Designing a minibinder against a DUF1491 family protein

The target was a DUF1491 family protein from Alphaproteobacteria: MSEPRLKSEIWVKAHIRICMVAGAYAVVVRKGDPDAGDILLKLNDLAGGFEVLARATDAKGARVWLRVTGPAPVKEADAEAAIARRLSRDPDLWVIEIEDRARRAFLGDPIADTSLPPGGALR

The starting binder was: SEEDEAAFEVINELFDKALDDDEGLIQLIEYLEENPFSKSVVDAFYAILEQYRPSFEDLPSYEKVMELLERLREELSQ

All structures and effects on binding here are a computer model's best guesses, not measurements.

1. The first round tried F8->L + I48->E. In the starting binder, the initial baseline, F8 rested against target P4 and I48 against target L6. With both substitutions applied, binding was predicted to go down. The variant could not be placed reliably on the target. A charge beside L6 may have been costly, but the two substitutions were not separated.

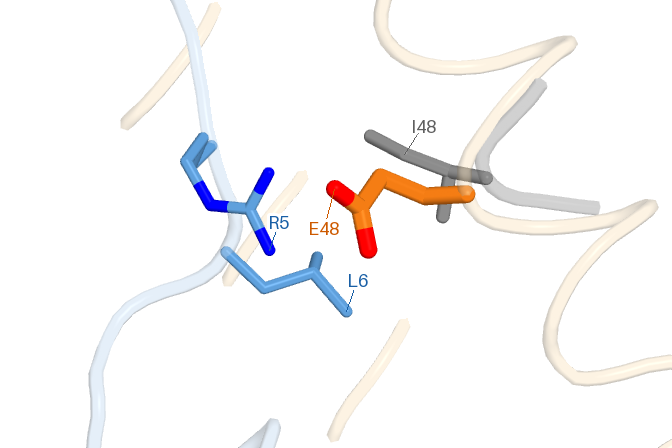
I48->E near target R5 and L6, with the old side chain gray, the new one orange and target residues blue. Each close-up shows one of several predicted models, with close polar atoms joined by dashes; the discussion ignores those that don't recur across predictions.

2. Next came S55->V in binder helix 3, where serine touched target R17 and hydrogen-bonded to it through the backbone. Predicted affinity rose sharply, and this variant became the baseline. Valine lost the hydrogen bond but lay against both R17 and target I18, probably covering nonpolar surface that serine left open.

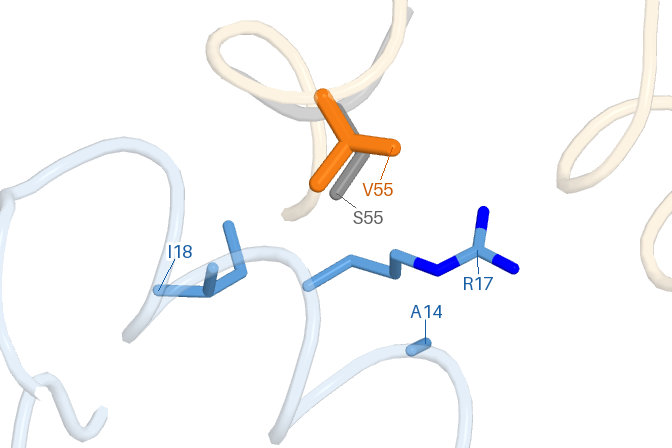
S55->V beside target A14, R17 and I18.

3. This round examined L19->M + D20->L in helix 1. Binder L19 touched target K13 and A14, with a backbone hydrogen bond to R17, while D20 formed salt bridges with K13 and R17. Modelled binding was greatly diminished. Methionine kept the contacts of L19, but the new L20 only grazed R17, making the lost charge pairing the likelier cause.

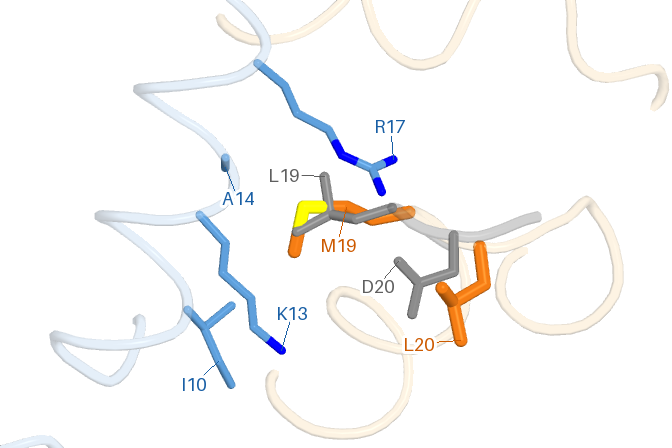
L19->M + D20->L with target I10, K13, A14 and R17.

4. Binder F15 nestled against target L6, I10 and A14, and D20 paired with target K13 and R17. When F15->Y + D20->V was applied, computed binding went down steeply. Tyrosine retained only L6, and valine made no lasting contact. A hydroxyl on a nonpolar patch and the missing salt bridges could both have contributed.

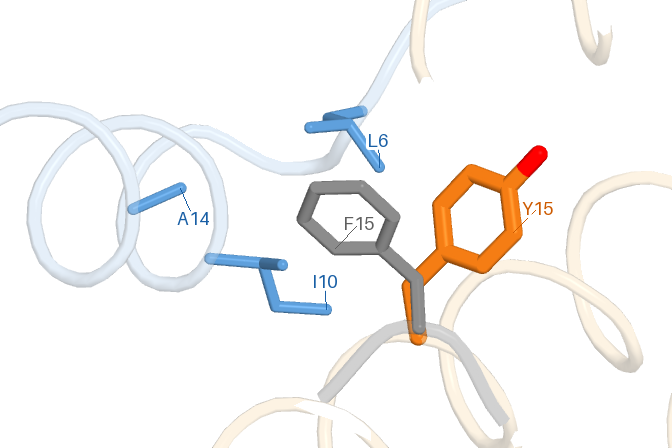
F15->Y with target L6, I10 and A14.

5. L19->A shortened the binder side chain lying against target K13 and A14. Predicted affinity fell far below the baseline. No dependable bound arrangement emerged, so there were no new contacts to read, but leucine's bulk plausibly helped seat helix 1.

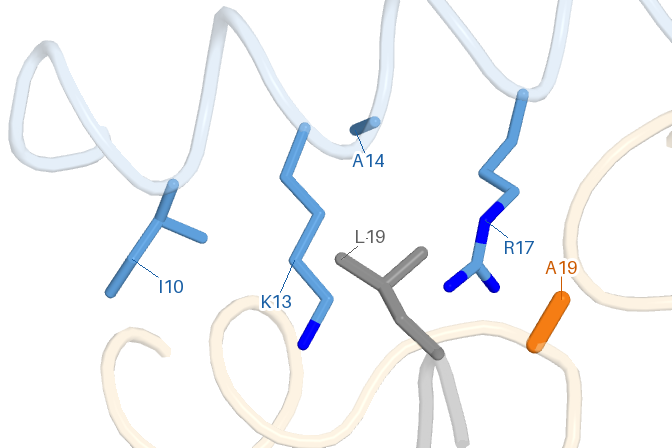
L19->A, overlaid on the baseline's pose, with target I10, K13, A14 and R17.

6. Here the pair was F15->L + L19->I, at the binder residues covering target L6, I10, K13 and A14. Expected binding was much diminished. L15 merely brushed L6, I19 kept K13 and the backbone bond to target R17, and neither reached A14. Binder V55 picked up A14, but D20 lost K13 and P54 lost target I18. Shape apparently mattered here, since both replacements were still hydrophobic.

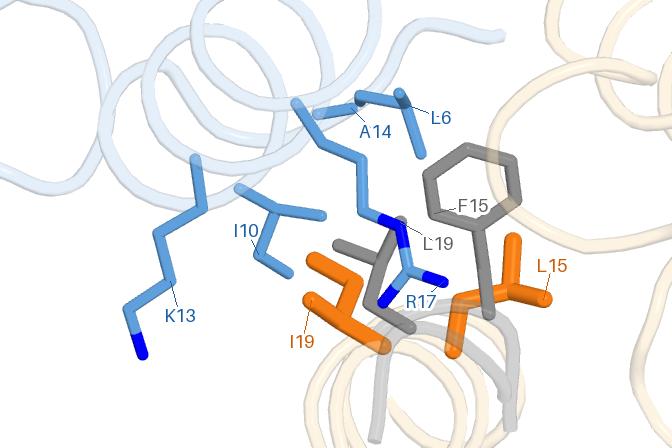
F15->L + L19->I among target L6, I10, K13, A14 and R17.

7. I48->V trimmed one carbon from the binder residue touching target L6. With it applied, predicted binding went down. Valine met target P4 instead, and binder E5 gained a salt bridge with target R5. Those gains seemingly did not make up for isoleucine's reach to L6.

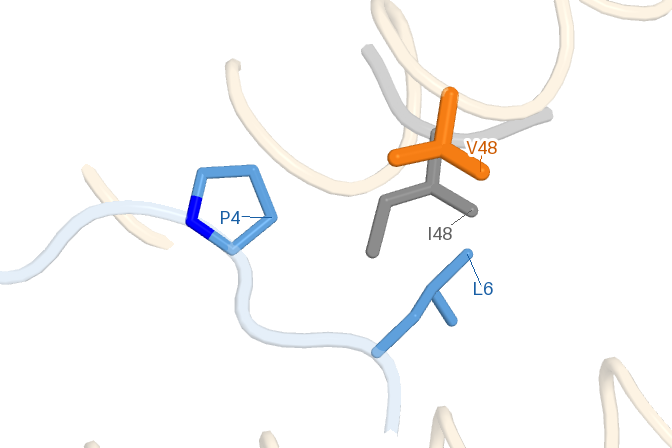
I48->V near target P4 and L6.

8. Y52->F removed the hydroxyl from a binder ring that sat on target I18 and A14. Computed affinity rose, and the substitution joined S55->V in the baseline. Phenylalanine kept both contacts and also pressed against target W11. A fully nonpolar ring probably fitted this hydrophobic stretch of helix more comfortably.

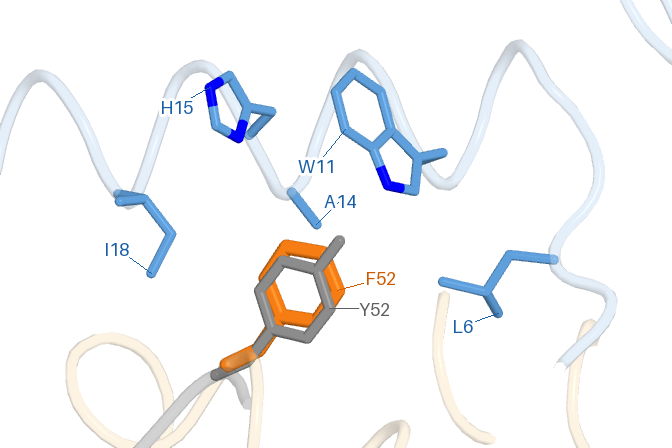
Y52->F with target L6, W11, A14, H15 and I18.

9. This round tested L19->W + I48->Y. Binder L19 leaned on target K13 and A14, and I48 now touched target P4 and L6. Modelled binding was strongly diminished. Tryptophan lay against A14 and R17 of the target without the backbone bond, while tyrosine touched target R5 and L6 and hydrogen-bonded to the L6 backbone. Despite small gains elsewhere, binder D20 lost K13 and F52 lost target W11, suggesting that the larger rings shifted the fit.

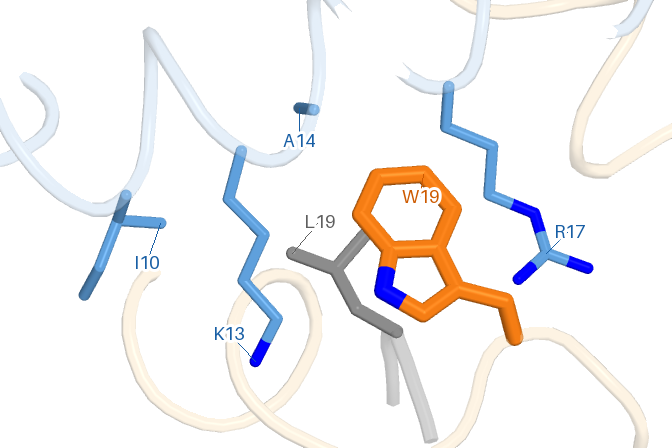
L19->W beside target I10, K13, A14 and R17.

10. Binder F8 now rested on target R5, and S40 only skimmed target M1. Applying F8->A + S40->K sent predicted binding up, and both were carried forward. Alanine had no consistent contact, but lysine hydrogen-bonded to the backbone of target S2 and lay against P4. Binder F45 and I48 also gained R5. Lysine's reach, the room vacated by F8, or both may have helped.

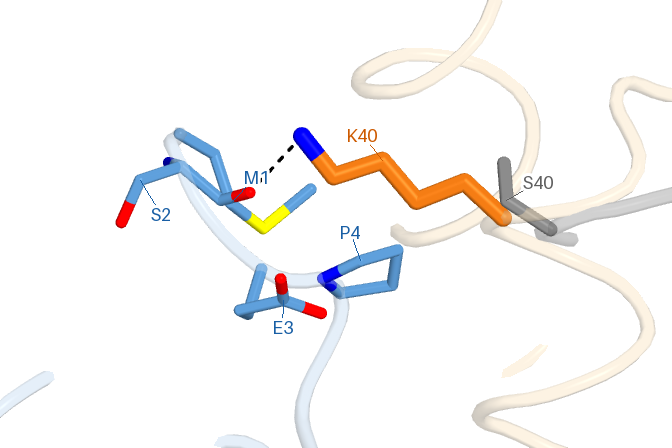
S40->K near target M1, S2, E3 and P4.

11. N12->L replaced a binder asparagine that hydrogen-bonded to the backbone of target R5 and K7 and touched L6 and I10. For this variant, expected affinity fell sharply. Leucine held only L6. Binder A8 and F52 gained contacts, but E9 lost its salt bridge with K7, and F45 and I48 lost R5. The amide probably pinned the target's loop in a way that leucine could not.

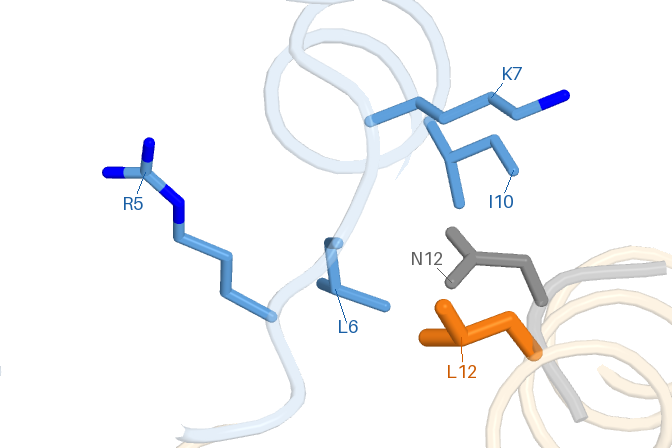
N12->L with target R5, L6, K7 and I10.

12. P54->I was examined next, at a binder proline touching target I18. Predicted binding was diminished. Isoleucine reached both I18 and target V21, and binder N12 and F52 added contacts, but K40 lost target P4 and F45 lost target R5. Replacing the rigid proline may have altered how helix 3 lay, though the contacts gave no clear explanation.

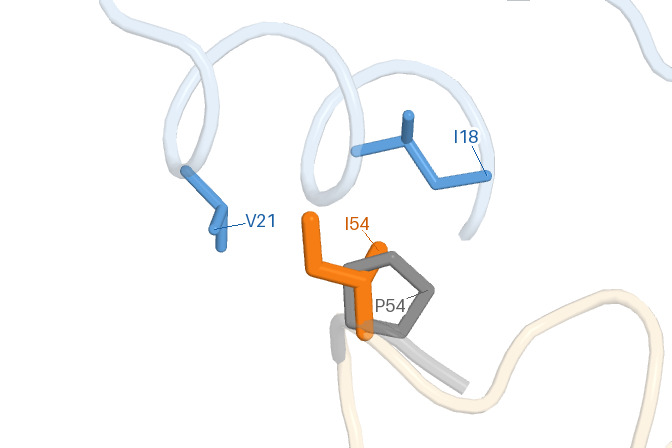
P54->I beside target I18 and V21.

13. L19->G removed the binder side chain covering target K13 and A14. With this substitution, computed binding went far down. The backbone bond to target R17 survived, and binder residues 4, 7 and 8 found contacts near the target's N-terminus. However, the binder lost the salt bridges from E9 to target K7 and from D20 to K13, and N12 left target I10. As with alanine, missing bulk likely unsettled helix 1, and glycine's flexibility may have added to that.

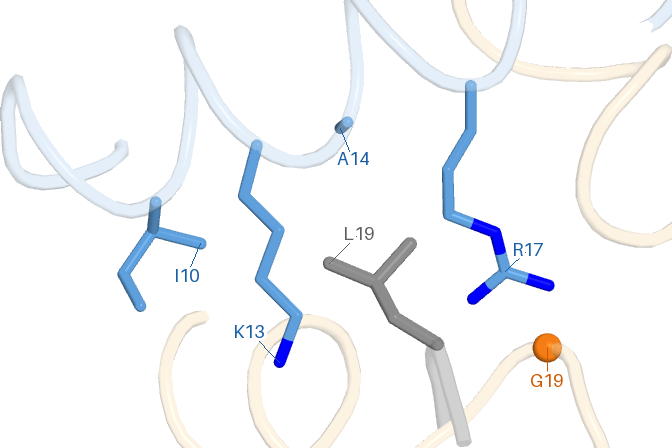
L19->G with target I10, K13, A14 and R17.

14. K40->G took away the binder lysine that bonded to the backbone of target S2 and lay on P4. Modelled affinity fell relative to the baseline. Glycine scarcely reached P4, and binder I48 lost target R5, although F52 gained target H15. This suggested a real role for lysine, though glycine may also have loosened the helix.

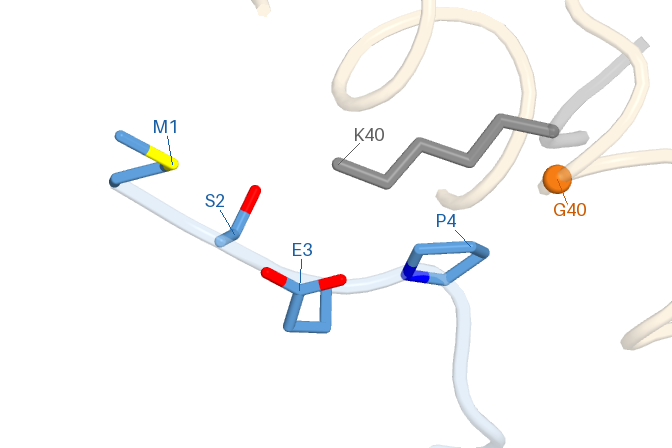
K40->G near target M1, S2, E3 and P4.

15. This round looked at E9->F + F45->G. Binder E9 formed a salt bridge with target K7, and F45 covered target P4 and R5. Binding was predicted to weaken. Neither new residue kept a stable contact, so the cost could have come from the lost charge pair, the lost packing or both.

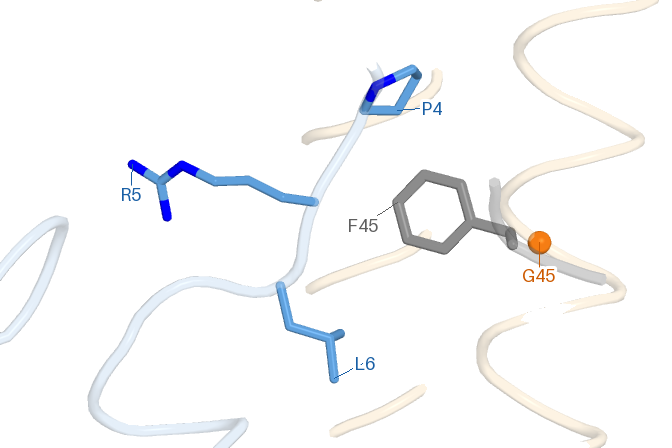
F45->G with target P4, R5 and L6.

16. Binder V41 made only glancing contact with target P4. When V41->A was applied, expected binding went down. Alanine settled against P4, as did binder A8, but K40 lost P4 and F45 lost target R5. Valine may have supported its neighbours' positions more than it gripped the target itself.

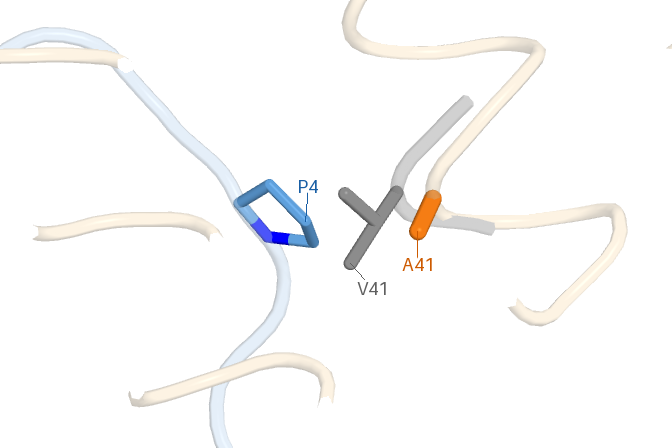
V41->A beside target P4.

The best design overall came from round 10. It carried F8->A + S40->K + Y52->F + S55->V, had a confidently modelled interface, and was predicted to bind far better than the start: SEEDEAAAEVINELFDKALDDDEGLIQLIEYLEENPFSKKVVDAFYAILEQFRPVFEDLPSYEKVMELLERLREELSQ

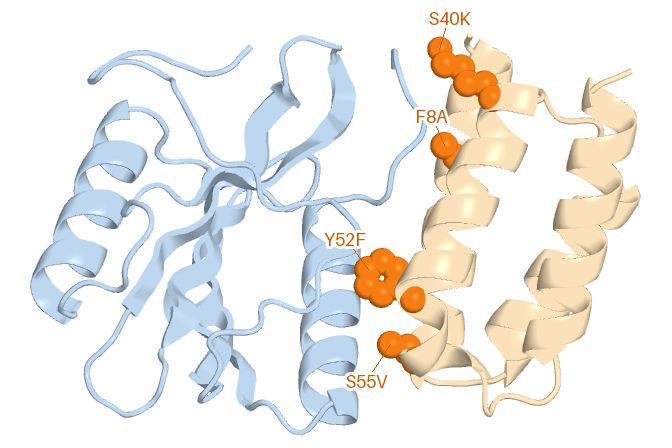
The final complex, with the target pale blue, the binder pale orange and side chains that differ from the start as orange spheres.

The predictions favored a binder that held both the target's N-terminal loop and the helix after it. Against that helix, they favored nonpolar binder side chains of particular shapes: leucine at 19, phenylalanine at 52, valine at 55 and proline at 54. Phenylalanine at 15 and aspartate at 20 also looked worth keeping, though they were changed only in paired substitutions. The binder's acidic E9, D16 and D20 complemented the target's basic K7, K13 and R17.

Along the loop, the predictions favored binder N12 and K40 for hydrogen bonds to the target backbone, I48 and probably F45 for packing, and V41 in support, while alanine sufficed at position 8 alongside K40. They argued most clearly against shrinking L19 or trading the N12 amide for leucine, and every pair that removed the D20 charge or brought large rings to 19 and 48 also fared much worse.